# A helical minibinder against an Anaerolineales universal stress protein

The site on this universal stress protein from an Anaerolineales bacterium posed a problem of mixed chemistry. Leucines, methionines and aromatic rings offered a greasy surface, but charged side chains and a glycine-rich loop lay among them. A binder had to cover the hydrocarbon without stranding the polar groups.

Target sequence: MSGIVCALRGGQGSLAVRQRAIQRARERDLPLTFLSIIDLKPFAQVDEMMLPALASELAWMTEVLARLAMQQAQQQGVEAHIMIRKGDVATEINRFLRESEANLLLLGAPRGTTANVFGDDAVEQFAVSIQNETGVPVEIARPEQI

Starting binder, 78 residues: MDRFYAAIEFIKSYVDDPDLKEIIERFGDRVEKRFKKFDKKTKDKEEHIKFFKDHLLVLVHFMGLPELFEKALKILKQ

Structure prediction before any mutation:
Amino acid sequence: MSGIVCALRGGQGSLAVRQRAIQRARERDLPLTFLSIIDLKPFAQVDEMMLPALASELAWMTEVLARLAMQQAQQQGVEAHIMIRKGDVATEINRFLRESEANLLLLGAPRGTTANVFGDDAVEQFAVSIQNETGVPVEIARPEQI
Amino acid sequence: MDRFYAAIEFIKSYVDDPDLKEIIERFGDRVEKRFKKFDKKTKDKEEHIKFFKDHLLVLVHFMGLPELFEKALKILKQ
Repeated sequence: MSGIVCALRGGQGSLAVRQRAIQRARERDLPLTFLSIIDLKPFAQVDEMMLPALASELAWMTEVLARLAMQQAQQQGVEAHIMIRKGDVATEINRFLRESEANLLLLGAPRGTTANVFGDDAVEQFAVSIQNETGVPVEIARPEQI
Repeated sequence: MDRFYAAIEFIKSYVDDPDLKEIIERFGDRVEKRFKKFDKKTKDKEEHIKFFKDHLLVLVHFMGLPELFEKALKILKQ
């Protein structure tokens, strides 16, 4: 069934994007899925003996955050689910949006003031790319937007 | 270990979400436990720094703030 997808990760903007996603799900009376992608490409230079331990830590943090987000949505009366995938971030988000027939994707931004130099441009470009490829509207939630 | 926790505190200062701060603190505790096993294998200071460096890389990646890595690493190496 169609619904709202929130791409979830840590750092700045995590709270803002979770709150915005819950708000949108309540407004539209739609289910909400928190989607997290575990991408191990940044660890390519790490010793292969250490990689399983590092992947385990990343997976643990990802799952804890997703579970907390789902519980927060459920506490506000939202039908909420979590989905954790492994792979390339852009590829896996595209795939899930198509599979779920999503109505809206929410993305977080790390910060407002520094992001308009390079970070905002990267998130904006990513949002445009996803929307062009899938037809799914993308909303960027920023900590400094009211 | 002390320098690792200092680097963790630096990274935490970029977070305004109490839930994320707790996750980061628990991550630090898990890394400490893993280090106790690693410390039994080797006392080489350079290997210890590499161990903590790799875990800091995981944390900044989880947070989507890779730009913090170099400064966190400087704190680790002080």

All structures and effects here were computed rather than measured, and each effect reflects how a predicted interface scored. A script chose the swaps, making each mutant from the parent sequence, meaning the best design up to that point.

## Helix 3 and the neighboring face of helix 2

The first mutant, Y14M with L57W and E67D, scored about level with the parent sequence. Binder Trp57 packed on target Phe43 as leucine had, and added a hydrogen bond to the backbone of target Pro42. Binder Met14 lost the tyrosine's backbone hydrogen bond to target Gln12, while position 67 stayed out of contact. Gain and loss may have cancelled, and the swaps were dropped.

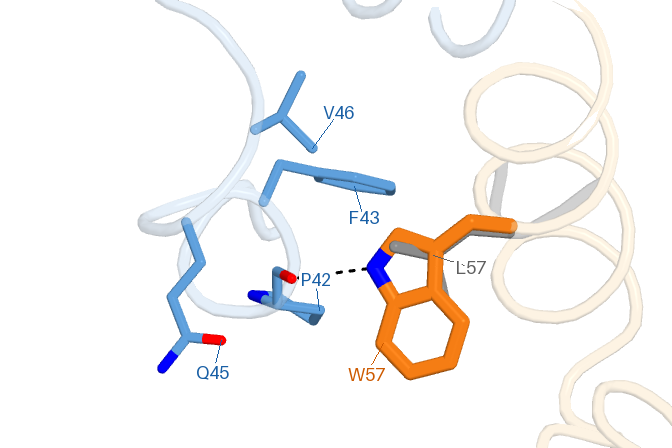
L57W near target Pro42 and Phe43, with the old side chain in gray, the new one in orange and target residues in blue. Dashes in these pictures mark polar contacts in a single prediction; a bond that most other predictions lack is treated as absent in the text.

H61N alone left the score essentially unchanged and was not kept. Binder His61 had hydrogen-bonded to the backbone of target Asp39 and packed on Pro42, Phe43 and Leu58. The smaller asparagine held only Pro42 and Phe43, with a new backbone hydrogen bond to target Arg9. The ring therefore seemed dispensable.

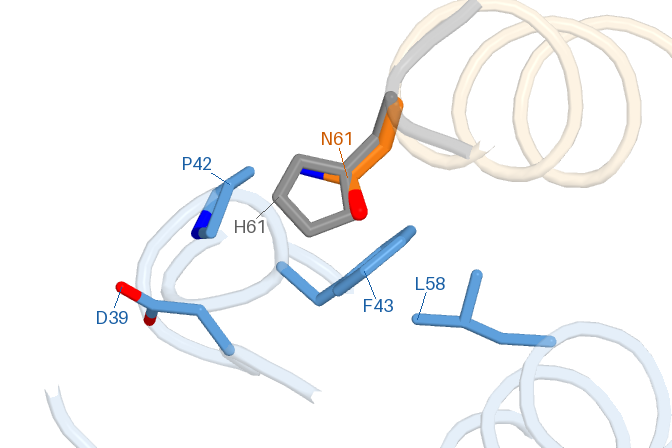
H61N with target Asp39, Pro42, Phe43 and Leu58.

Combining F27L, R30Q and E67D put the score far below the parent sequence. Binder Leu27 still touched target Glu57 and Met61, and Asp67 touched nothing steadily. Binder Arg30, however, had lain against target Trp60 and formed a salt bridge with Glu57, and the shorter, neutral glutamine did neither. That loss was the likeliest cause, although it was not tested alone.

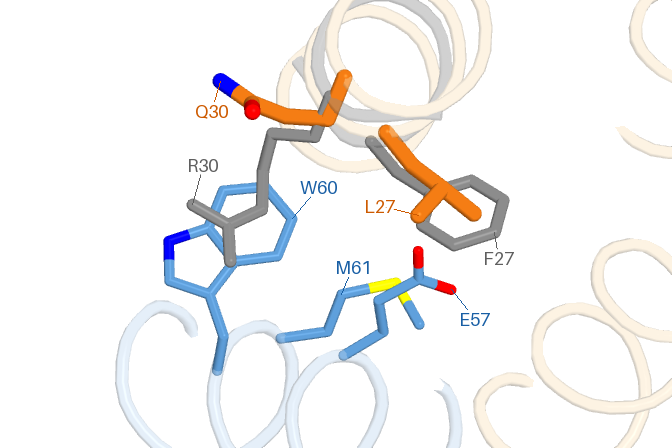
F27L and R30Q beside target Glu57, Trp60 and Met61.

A mutant carrying F10Y, K21R, K33A and H61N tied with the parent sequence and was set aside. The first three positions had no steady target contact before or after, and binder Asn61 again rested on target Pro42 and Phe43.

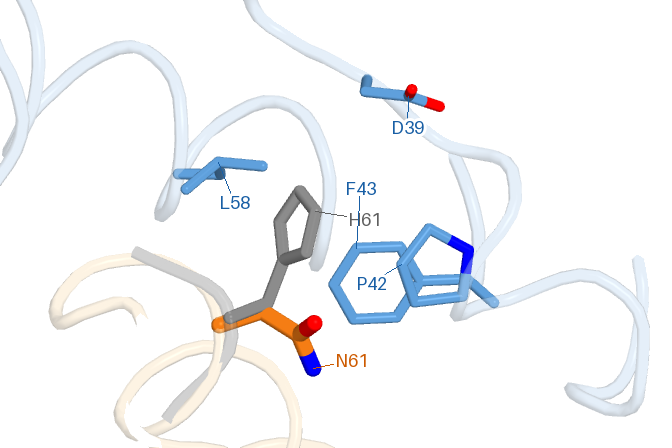
H61N in this mutant, near target Pro42 and Phe43.

D54Y, H55F and H61N together scored above the parent sequence and replaced it. Binder Tyr54 added target Met50 to the aspartate's contacts with Val46 and Leu54. Binder His55 had touched only target Leu54, whereas Phe55 also spread over Met50, Ala53 and Glu57. Since H61N had been neutral alone, better coverage of this largely nonpolar patch by positions 54 and 55 probably explained the gain.

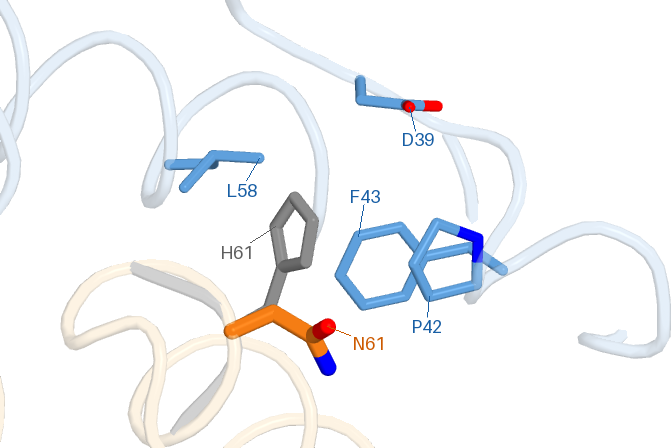
H61N, made alongside D54Y and H55F, with target Pro42, Phe43 and Leu58.

## Helix 4 and the contacts along helix 3

Adding a hydroxyl through F69Y made no real difference to the score. Neither ring at this helix 4 position made steady contact with the target, and phenylalanine stayed.

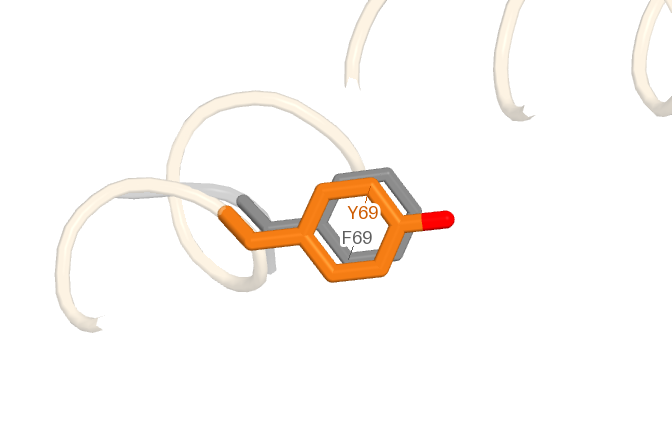
F69Y, with no target residue close enough to be drawn.

M63L also came out even with the parent sequence. Binder Met63 had packed on target Gly11, while leucine met that residue through a backbone-to-backbone hydrogen bond. The exchange brought no net benefit and was not retained.

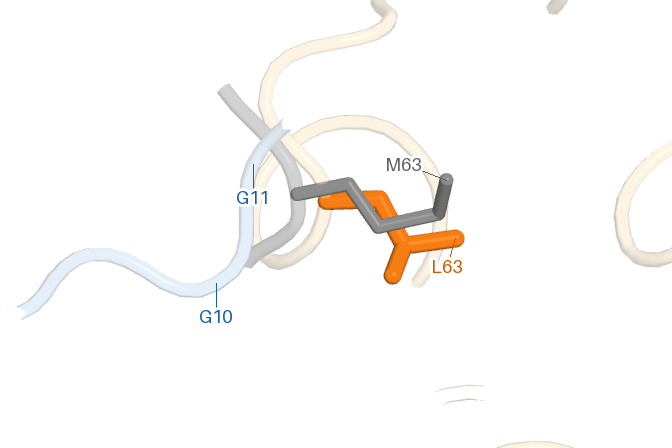
M63L next to target Gly10 and Gly11.

With Y54L the score again held steady, and the parent sequence stood. Leucine covered the same target residues as tyrosine, Val46, Met50 and Leu54, suggesting that binder position 54 needed no aromatic ring.

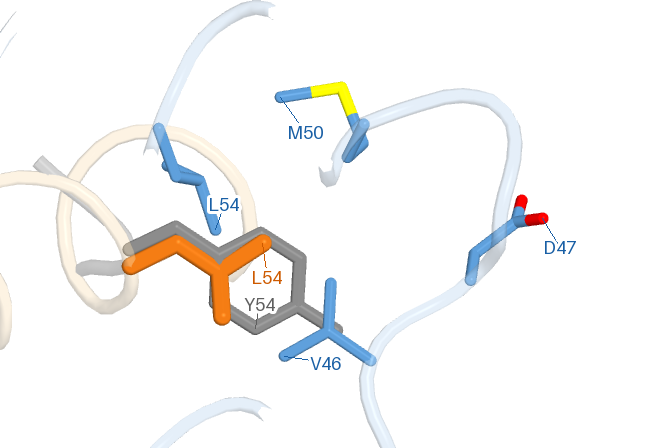
Y54L among target Val46, Asp47, Met50 and Leu54.

The mutant with R26F, L59E, F62L and G64Y scored far below the parent sequence. Binder Phe26 still packed on target Trp60, and Tyr64 gained packing on target Arg9. Against that, binder Glu59 lost the leucine's contact with target Met61, and Leu62 no longer packed on target Gly10, though its backbone hydrogen bond survived. A charge beside a greasy surface and the loss of a broad ring were both plausible costs, but the swaps could not be separated.

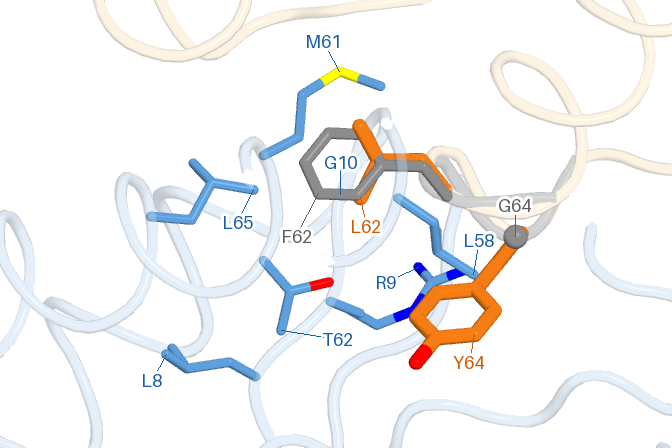
F62L and G64Y near target Arg9, Gly10, Leu58, Met61 and Leu65.

F27N, Y54E, L57I and M63A lifted the score above the parent sequence, and all four were carried forward. Binder Asn27 hydrogen-bonded to target Glu57, where phenylalanine had only packed, and still touched target Met61. Binder Glu54 and Ile57 kept their predecessors' partners, and Ala63 made a backbone hydrogen bond with target Gly11. Elsewhere, binder Asp17 gained a hydrogen bond to target Ser14, and Asp19 a salt bridge with target Arg18. Better pairing of polar groups may have helped, but no single swap could take the credit.

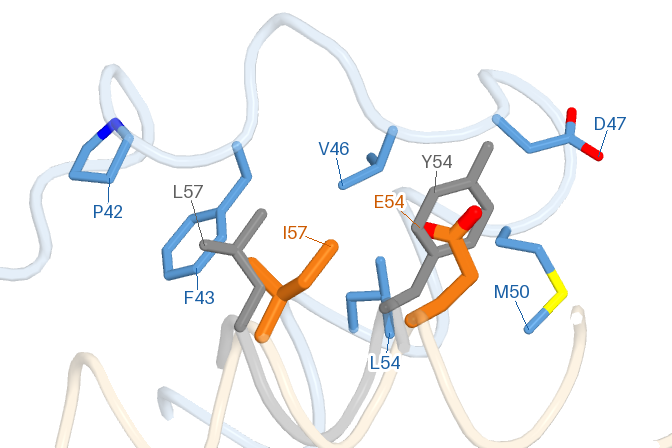
Y54E and L57I with target Phe43, Val46, Met50 and Leu54.

## The target's glycine loop and the start of binder helix 2

On its own, A63L scored below the new parent sequence. Leucine lost the backbone hydrogen bond to target Gly11 and only grazed the loop. It had matched methionine earlier, so alanine may simply have fitted this close backbone approach better than either larger residue.

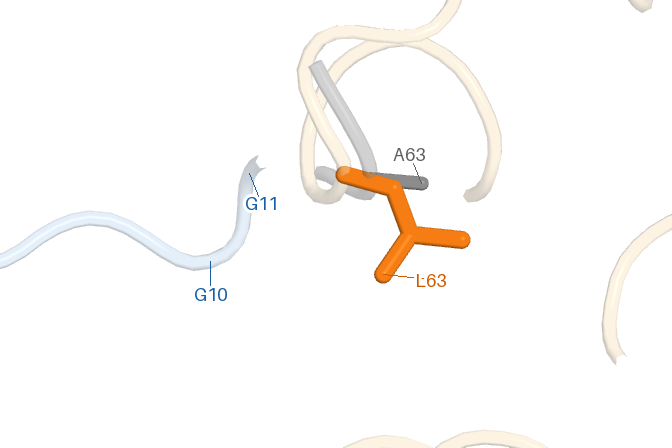
A63L beside target Gly10 and Gly11.

D16W, D17Y, P18L and A63L sent the score far below the parent sequence. The binder could not be placed reliably, so there were no new contacts to interpret. Binder Asp17 had hydrogen-bonded to target Ser14 and the Leu15 backbone and paired with Arg18. Tyrosine could not supply that charge, a possible cost on top of the unfavorable A63L.

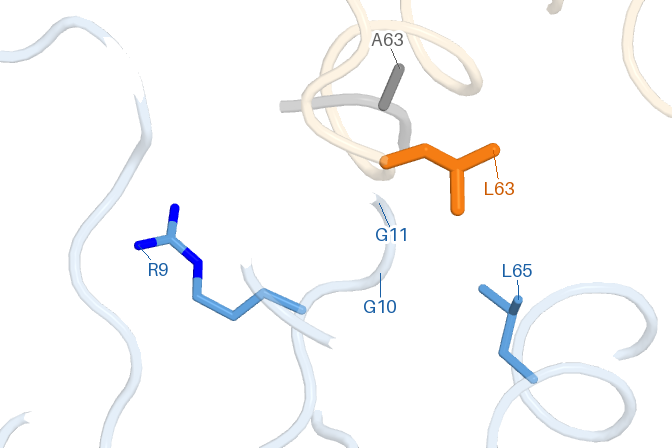
A63L in this four-swap mutant, with target Arg9, Gly10, Gly11 and Leu65.

The score did not move appreciably with R3K, which was not adopted. This helix 1 swap preserved a positive charge at a position with no steady target contact.

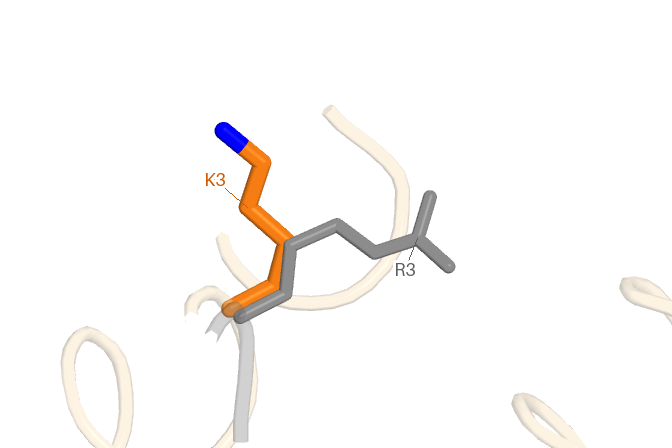
R3K, with no target residue near enough to show.

A mutant bearing D17L, D19I, L20A and F62N fell far below the parent sequence, and its binding mode was uncertain. It removed both binder aspartates that had paired with target Arg18. It also shortened binder Leu20, which had packed on target Gly10, Gly11, Ser14 and Leu65, and put a polar amide in place of Phe62, which had covered target Leu58 and Met61. Any of these losses could have mattered.

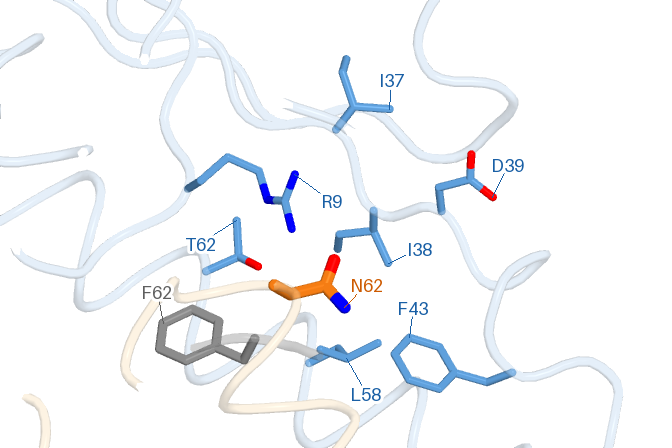
F62N with target Arg9, Phe43, Leu58 and Thr62.

D17Y, I23W and R26I likewise scored far below the parent sequence, with no dependable model of the complex. Binder Ile23 had sat against target Met61, Val64 and Leu65, where tryptophan may have been too bulky, and Arg26 had lain on target Trp60. All three mutants that replaced Asp17 fared this way, which suggested it mattered, although each carried other swaps.

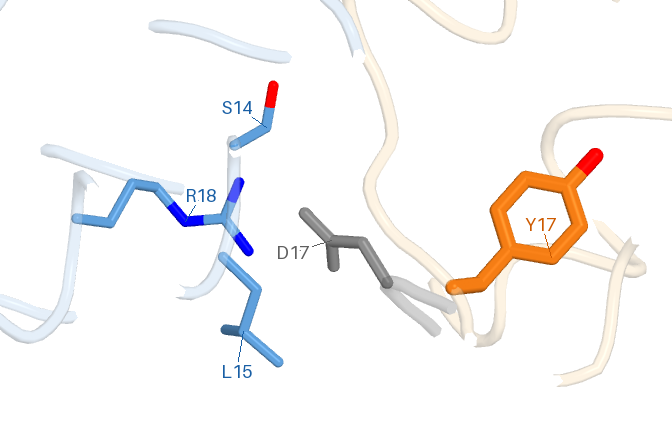
D17Y near target Ser14, Leu15 and Arg18.

## The polar margins

E22D, N27F, E54Y and A63L gave a score below the parent sequence. Binder position 22 remained out of contact, and Tyr54 added packing on target Asp47. Binder Phe27 gave up the hydrogen bond to target Glu57, and Asp17 lost its bond to target Ser14. Binder Leu63 kept the backbone bond to target Gly11 this time, so that bond alone could not explain the preference for alanine. Because A63L was already unfavorable by itself, the other swaps could not be blamed with confidence.

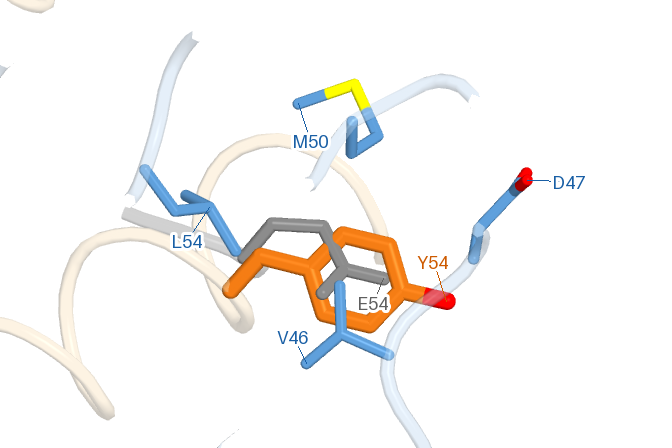
E54Y with target Val46, Asp47, Met50 and Leu54.

D16E scored above the parent sequence and was kept. Binder Asp16 had made no steady contact, whereas glutamate formed a salt bridge with target Arg111. The extra methylene probably brought the same charge within reach. The gain came even though binder Ala63 lost its hydrogen bond to target Gly11.

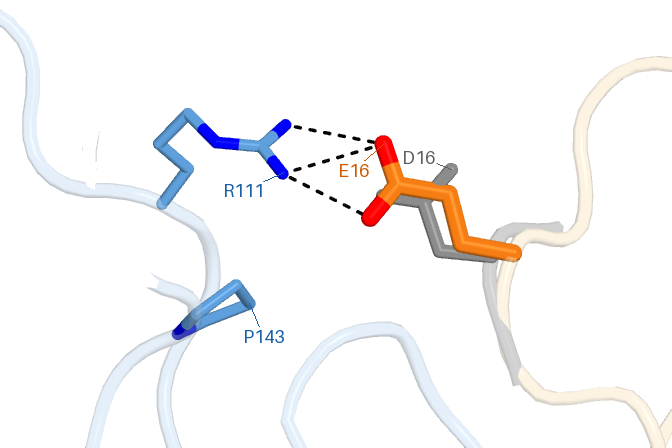
D16E with target Arg111 and Pro143.

## What the site favored

The D16E mutant was the best design overall, scoring far above the starting binder with a confidently predicted interface. It carried D16E, F27N, D54E, H55F, L57I, H61N and M63A.

Final sequence: MDRFYAAIEFIKSYVEDPDLKEIIERNGDRVEKRFKKFDKKTKDKEEHIKFFKEFLIVLVNFAGLPELFEKALKILKQ

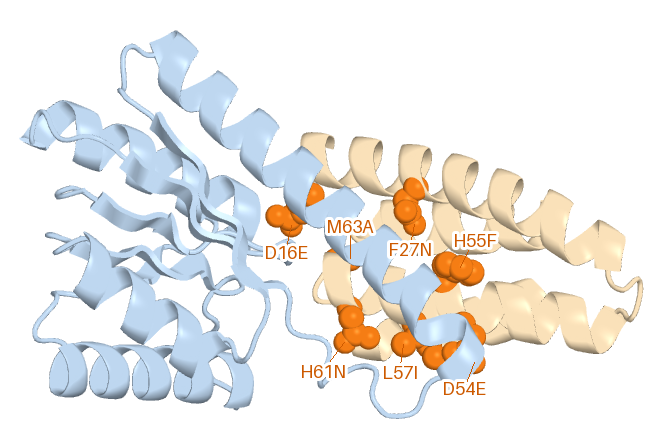
The final complex, with the target in pale blue, the binder in pale orange and side chains that differ from the start as orange spheres.

The predictions favored a nonpolar center. Binder Leu20, Ile23, Val58, Leu59 and Phe62 covered the target surface around Leu58, Met61 and Leu65, while Phe51 and Phe55 covered Met50 and its neighbors. Binder positions 54, 57 and 61 appeared more tolerant, whereas position 63, against the glycine loop, did better with alanine than with leucine.

Around that center, the predictions favored complementary polar groups: binder Glu16 for target Arg111, binder Asp17 and Asp19 for target Arg18, and binder Asn27, Arg30 and Arg34 for target Glu57. Only Glu16 among these was tested singly. Judging from the combined mutants, the changes to avoid were removing the charges at 17, 19 and 30, shrinking Leu20 or Phe62, enlarging Ile23 and placing an acid at 59. Swaps that remained out of contact with the target brought no evident predicted benefit.